# Fitting a helical minibinder to an acetyltransferase surface

A surface that mixes oily side chains with charges and exposed backbone poses a chemical problem. A binder can gain by covering the hydrophobic parts, but each polar group it buries gives up water and needs a new partner. Here that surface belongs to the 50S ribosomal protein L7 serine acetyltransferase, and the binder is a 68-residue miniprotein that meets it with two helices.

Target sequence: MFFRTVGNDVQLGLLTEVQAGALFALTDACRNHLRPWLPWVDETRTVEDTKAFIRRSLQQFADNNGFQAGIWYRGELAGVIGFHYLDWTNRRTEIGYWLAEHLQGRGIMTMACREMVDIALRDYGLHRVEIRVAAENRKSRAIPERLGFVQEGVLRQAAWLYDRYVDVIVYSMLKRDWEMVSPQEVER

Starting binder: MKLTPAERAALFERIMEIFRRVVPLHQRLWDVKRNSGGTPAGQREIRAIYRKLEEKKEEILAIFERLA

Predicted starting complex, target first:
Amino acid sequence: MFFRTVGNDVQLGLLTEVQAGALFALTDACRNHLRPWLPWVDETRTVEDTKAFIRRSLQQFADNNGFQAGIWYRGELAGVIGFHYLDWTNRRTEIGYWLAEHLQGRGIMTMACREMVDIALRDYGLHRVEIRVAAENRKSRAIPERLGFVQEGVLRQAAWLYDRYVDVIVYSMLKRDWEMVSPQEVER
Amino acid sequence: MKLTPAERAALFERIMEIFRRVVPLHQRLWDVKRNSGGTPAGQREIRAIYRKLEEKKEEILAIFERLA
Repeated sequence: MFFRTVGNDVQLGLLTEVQAGALFALTDACRNHLRPWLPWVDETRTVEDTKAFIRRSLQQFADNNGFQAGIWYRGELAGVIGFHYLDWTNRRTEIGYWLAEHLQGRGIMTMACREMVDIALRDYGLHRVEIRVAAENRKSRAIPERLGFVQEGVLRQAAWLYDRYVDVIVYSMLKRDWEMVSPQEVER
Repeated sequence: MKLTPAERAALFERIMEIFRRVVPLHQRLWDVKRNSGGTPAGQREIRAIYRKLEEKKEEILAIFERLA
């Protein structure tokens, strides 16, 4: 189930139908926390909507177009992190994520995101990773900032979130720069 | 037909094994395209890697049919 263990407490694994009930329950419990920043929250109405998301992410994986992973913290599902796509022509991707409200401020997403950047830039051999975040979402912006991403710009009113337009910040990490800010020793 | 919990766990472990094997294929594909993509030998290796990736995709899709 898990493809990564980070420290003693954080694990990443592919989401499957086994997790659909737990993921829906987590989403449902966190709606007020998630809704201001994520456009899909209102359309996740039942566990069947979560199963459909999981099935789409497994098809994405089969197509070599990235994947969506669950984040486990001390054995409990804590959130989701994934690649929106893999652009093999331009060798780039974009990471998206969310974390349960009660688990904020513990470094969980920073650890999960570091592993996903490693997968993209080291394992897949891509050149560039993007993270796009609503400008006012300070907690989500802190993740790429802690990891040494470069803020490349502001896309003015680039996203419609239910009843408002929001500015979107574009962060990037290049493979060359990642080797400098997050060095990894050769294991053998 | 409904799978037992043990059967579902085995299929998910198979998916994870396929995932572990796909990652280095993509890295090799990129390396060959960059270093040898314009040569006949490089093109043969690129095609061989794409065939392996297609085989893994078909295997994954078959597992999803069983999980459905």

Nothing here is measured experimentally; the structures and binding effects are all computational predictions. Each trial mutates the parent sequence, meaning the best design so far, and is compared with it.

## The contact faces of both helices

Problem: Is the variant with F to S at position 12 likely to gain or lose affinity?

Solution: Likely neither; predicted affinity holds, and the parent sequence stays. On helix 1, the binder's F12 rests against target T16, whereas serine touches target M1. The aromatic ring appears dispensable.

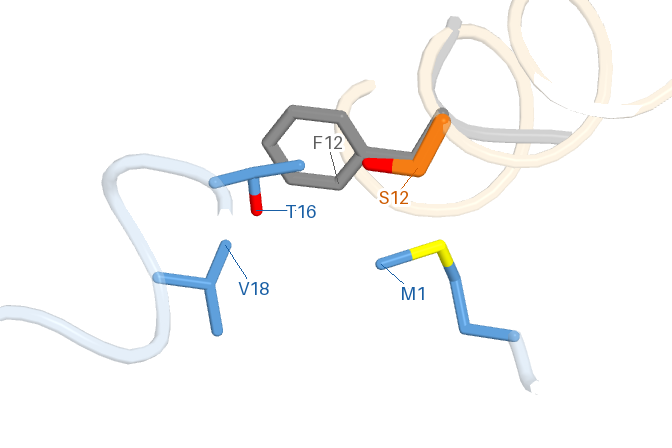
F to S at position 12 near target M1, T16 and V18, with the old side chain gray, the new one orange and target residues blue. Only one of the repeated predictions is pictured each time, with dashes for its possible hydrogen bonds; the text follows the consensus of the predictions, so the two can differ.

Problem: If the binder carries W to Q at position 30 and K to Y at position 57, does binding get stronger?

Solution: No, it is predicted to weaken, and both mutations are dropped. In the parent sequence, W30 on helix 1 lies against target R91, while K57 on helix 2 touches target A62 and forms a salt bridge with D63. The variant cannot be placed reliably. Losing either the broad ring or the charge could be responsible.

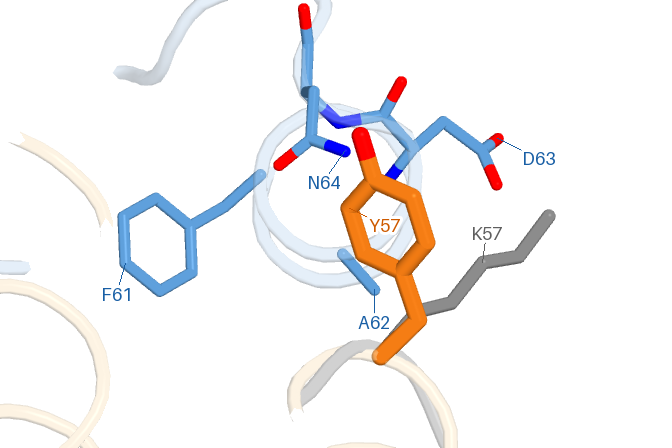
K to Y at position 57, overlaid on the earlier pose beside target F61, A62, D63 and N64.

Problem: Does K to R at position 57 weaken or strengthen the grip?

Solution: Neither; the modelled grip is essentially unchanged, so lysine stays. Arginine preserves both the contact with target A62 and the salt bridge to D63, suggesting that either positive side chain serves.

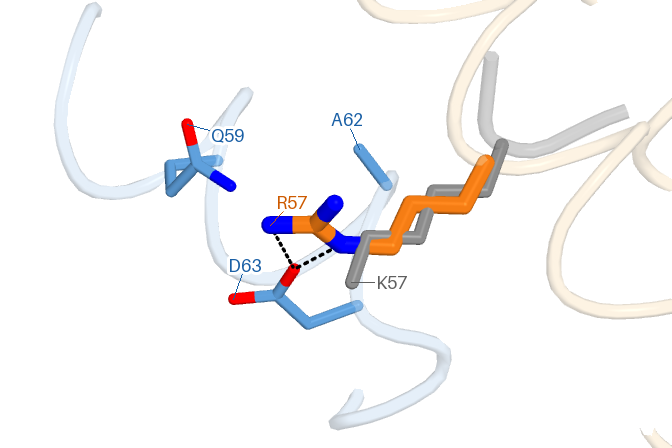
K to R at position 57 beside target Q59, A62 and D63.

Problem: Is affinity likely to rise or fall with V to Q at position 22 and L to R at position 67?

Solution: It is predicted to fall, and the pair is discarded. Binder V22 only grazes target N64, and binder L67, at the end of helix 2, has no stable target contact. The variant has no dependable pose, and the old contacts do not explain the loss.

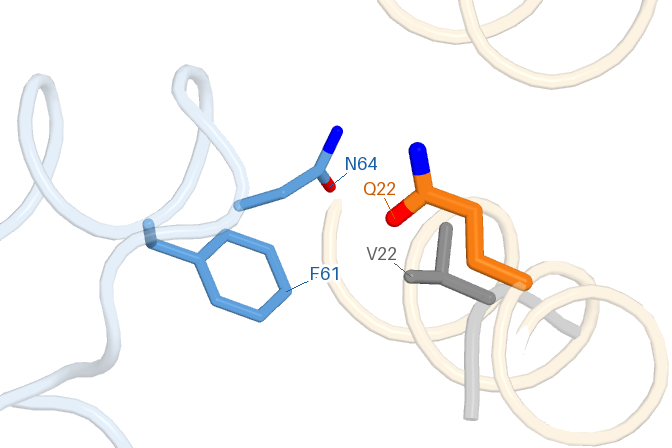
V to Q at position 22, overlaid on the earlier pose near target F61 and N64.

Problem: Would F to T at position 12 and Q to I at position 27 make binding stronger?

Solution: No, predicted binding stays about the same, and neither is kept. Threonine leaves target T16 to touch M1 and hydrogen-bond to its backbone. Binder position 27 trades packing against target D123 for a glancing contact with Y124, while binder W30 picks up target T89. These exchanges may simply balance.

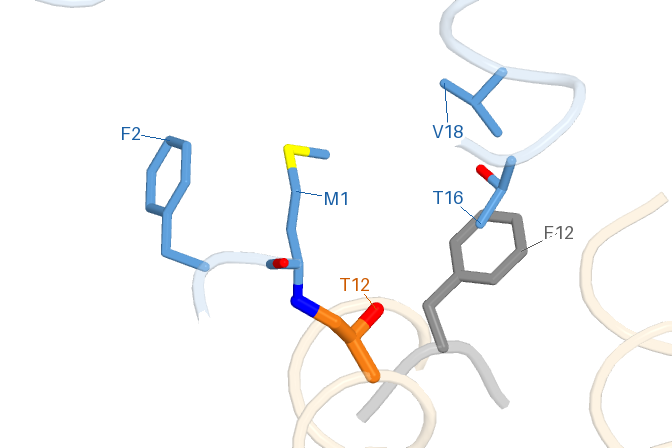
F to T at position 12 among target M1, F2, T16 and V18.

## The hydrophobic patch and the end of helix 2

Problem: Does M to A at position 16 loosen or tighten the binder's hold?

Solution: It loosens the predicted hold, so methionine stays. Binder M16 reaches from helix 1 to target F3 and L14, both on strands. Alanine is probably too short to cover them, though the variant yields no trustworthy pose to confirm this.

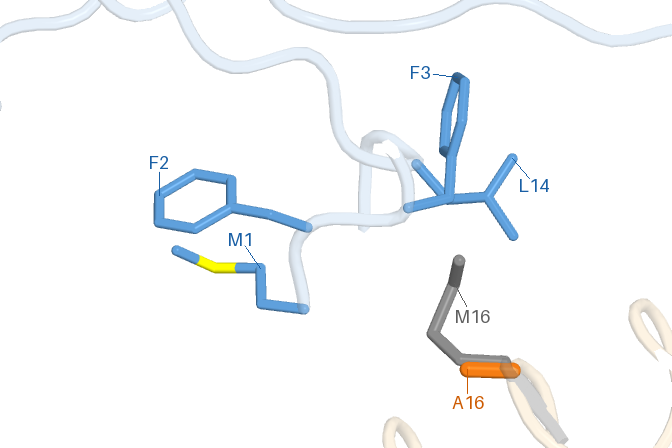
M to A at position 16, overlaid on the earlier pose near target M1, F2, F3 and L14.

Problem: Should we expect L to P at position 67 to gain or lose affinity?

Solution: Expect it to lose affinity; leucine is retained. Binder L67 makes no lasting contact with the target, and the variant's placement is uncertain. Proline may disturb the helix end, but since the arginine-containing variant also suffers, leucine itself may support the binder's fold.

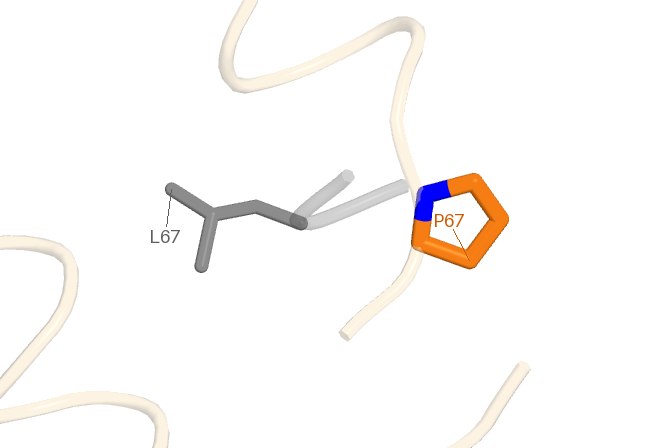
L to P at position 67, overlaid on the earlier pose, with no target residue close enough to draw.

Problem: If the binder carries M to Q at position 16, does it bind more strongly?

Solution: No, computed binding is about the same, and the parent sequence stands. Glutamine merely brushes target F3 and loses L14. Elsewhere, binder V22 and F64 gain contacts with target N64 and F61 respectively, while binder V23 leaves target D123. Set beside alanine, this suggests that length matters more here than strict hydrophobicity.

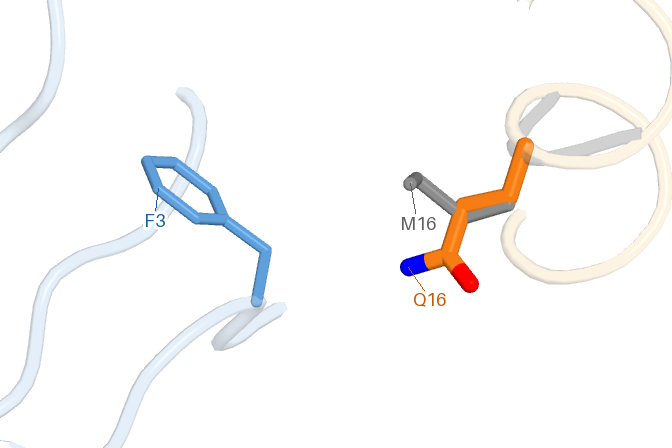
M to Q at position 16 near target F3, with the old binder overlaid on the new pose.

Problem: What does R to M at position 20 do to the grip?

Solution: The predicted grip hardly changes, and arginine stays. Binder R20 has no regular partner on the target, whereas methionine reaches target F3, and binder V22 gains target F61. Extra hydrophobic contact does not automatically improve a design.

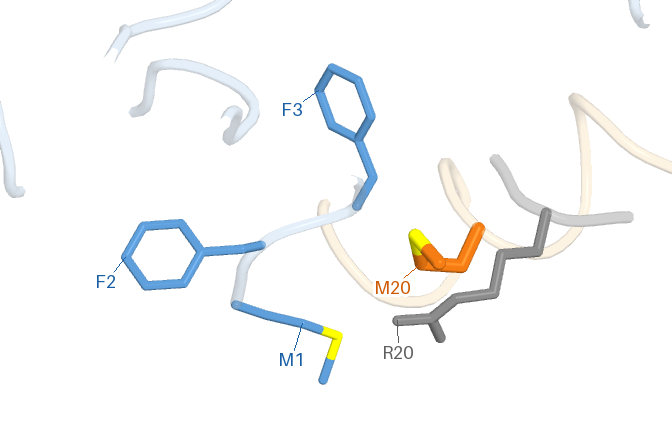
R to M at position 20 beside target M1, F2 and F3.

Problem: Is the variant with I to E at position 15 and K to I at position 57 likely to gain or lose affinity?

Solution: It is predicted to lose affinity and is set aside, with no reliable pose. Glutamate puts a charge where binder I15 meets the ring of target F61, and isoleucine at 57 cannot form the salt bridge to target D63. Either could hurt, and this trial cannot separate them.

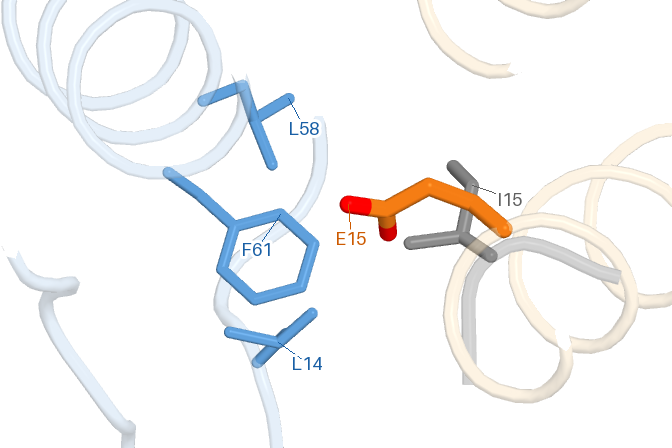
I to E at position 15, overlaid on the earlier pose near target L14, L58 and F61.

## Along helix 1

Problem: Would R to E at position 34 make binding stronger?

Solution: Yes, it is predicted to get stronger, and E34 enters the parent sequence. Neither side chain contacts the target consistently, so the effect seems indirect, perhaps electrostatic. Binder Q27 gains a hydrogen bond to the backbone of target Y124, and binder V22 settles against target N64. Binder V23 moves from target D123 to W88, while binder F19 loses target F67.

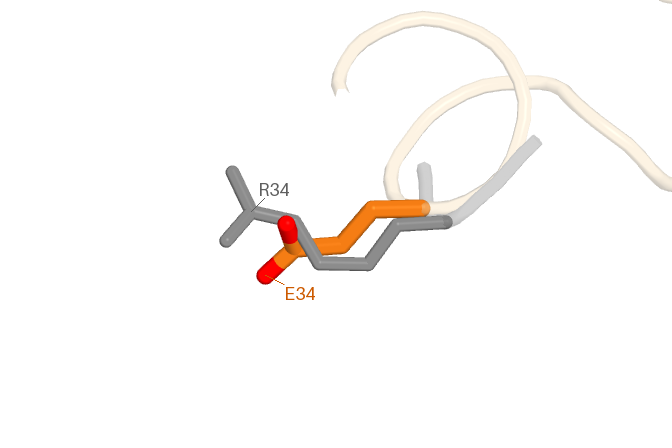
R to E at position 34, with the old binder overlaid on the new pose and no target residue close enough to draw.

Problem: Do F to I at position 12 and I to A at position 15 weaken or strengthen the grip?

Solution: They strengthen the modelled grip, and both are carried forward. In the current parent sequence, F12 touches target M1 and L14; isoleucine sits against T16 instead. Alanine at 15 only skims target F61, where isoleucine packs. Binder F19 gains target N64, and binder V23 loses target W88. Smaller side chains may let the helix seat better, but neither mutation can take the credit alone.

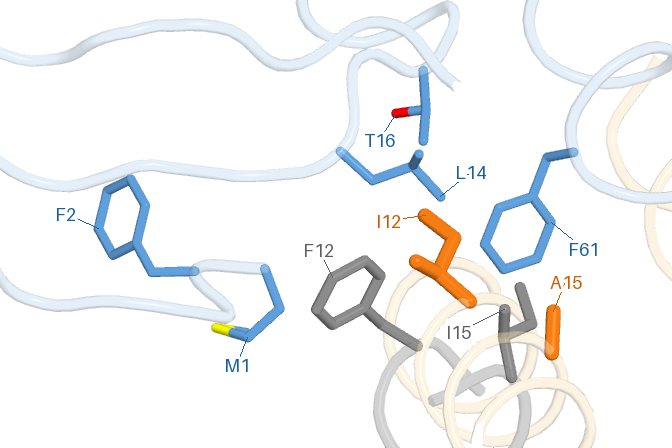
F to I at position 12 and I to A at position 15, near target M1, L14, T16 and F61.

Problem: Is H to R at position 26 likely to raise or lower affinity?

Solution: It raises predicted affinity by a large margin and joins the parent sequence. Histidine lies against target W88. Arginine keeps that contact while also packing against target N64 and hydrogen-bonding to it. Its long chain and flat, hydrogen-donating tip plausibly suit this pairing of ring and amide. Binder W30 shifts too, leaving target W88 and G125 for T89 and moving its hydrogen bond from the backbone of W88 to that of T89.

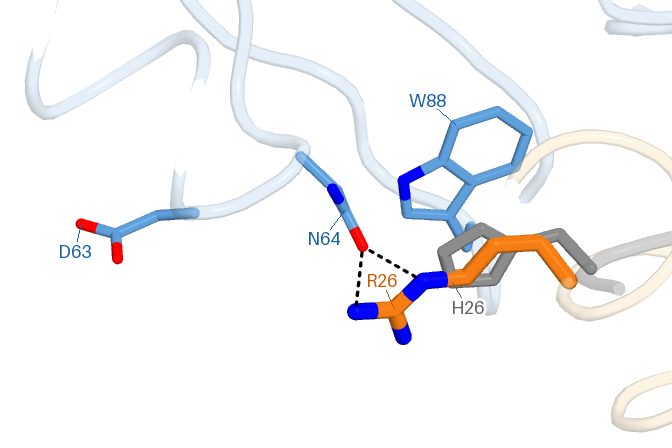
H to R at position 26 beside target D63, N64 and W88.

## Around the target's N64 loop

Problem: If the binder carries L to Y at position 53, does binding get stronger?

Solution: No, it is expected to weaken, so leucine stays. On helix 2, binder L53 hardly reaches target N64, whereas tyrosine presses against D63 and N64 and hydrogen-bonds to the D63 backbone. Binder M16 and F19 also gain contacts. However, binder R26 loses its packing against target N64, and binder W30 returns its hydrogen bond from target T89 to W88. Tyrosine may be displacing a more valuable arrangement.

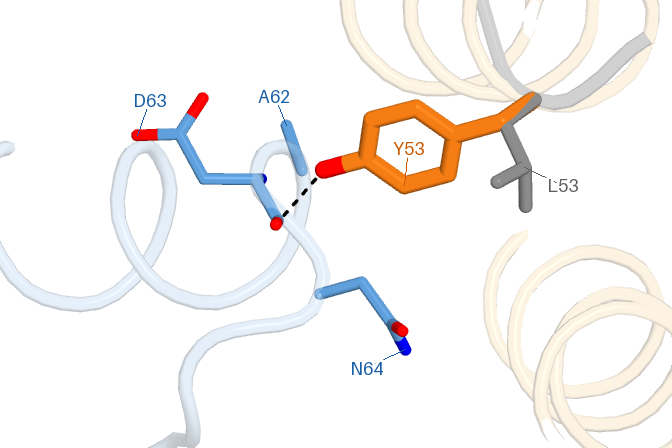
L to Y at position 53 beside target A62, D63 and N64.

Problem: Does V to F at position 22 weaken or strengthen the hold?

Solution: Neither; the computed hold is about the same, and valine stays. Both side chains touch target N64. With phenylalanine present, binder F19 swaps target N64 for F67, binder R26 stops packing against N64, and binder W30 bonds to the backbone of target W88 instead of T89. The ring seems only to redistribute contacts, which cautions against blaming the similar shifts alone for the tyrosine result.

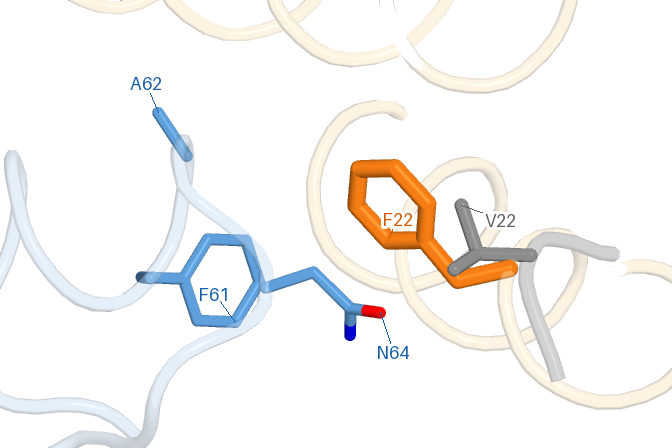
V to F at position 22 beside target F61, A62 and N64.

## The whole interface

The best design combines F to I at position 12, I to A at position 15, H to R at position 26 and R to E at position 34. Its predicted binding is far better than the starting binder's, and its interface is modelled with confidence.

Final binder: MKLTPAERAALIERAMEIFRRVVPLRQRLWDVKENSGGTPAGQREIRAIYRKLEEKKEEILAIFERLA

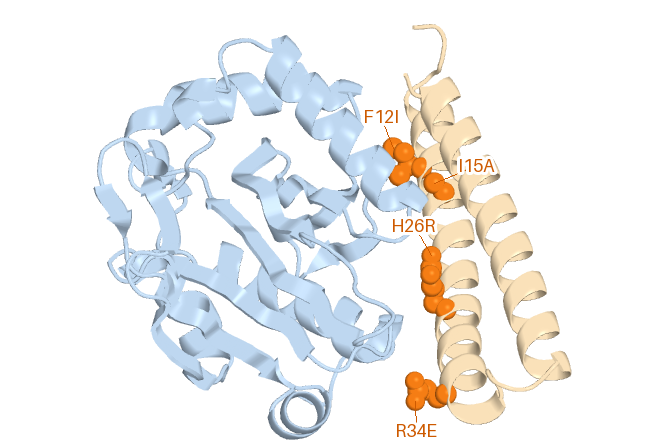
The final complex, with the target pale blue, the binder pale orange and side chains that differ from the start as orange spheres.

The predictions favor hydrophobic cover around target F61 and A62, supplied by binder M16, F19, I60, L61 and F64. Polar partners flank it: binder R26 bonds to target N64, binder Q27 and W30 bond to the backbone at target Y124 and T89, and lysine or arginine at binder position 57 pairs with target D63.

On the binder, they also favor a long side chain at 16, the smaller pair of I12 and A15, and glutamate at 34. They disfavor alanine at 16, tyrosine at 53 and proline at 67. Less certainly, because the evidence comes from paired mutations, they argue against removing the charge at 57 or the ring at 30, and against glutamate at 15, glutamine at 22 or arginine at 67.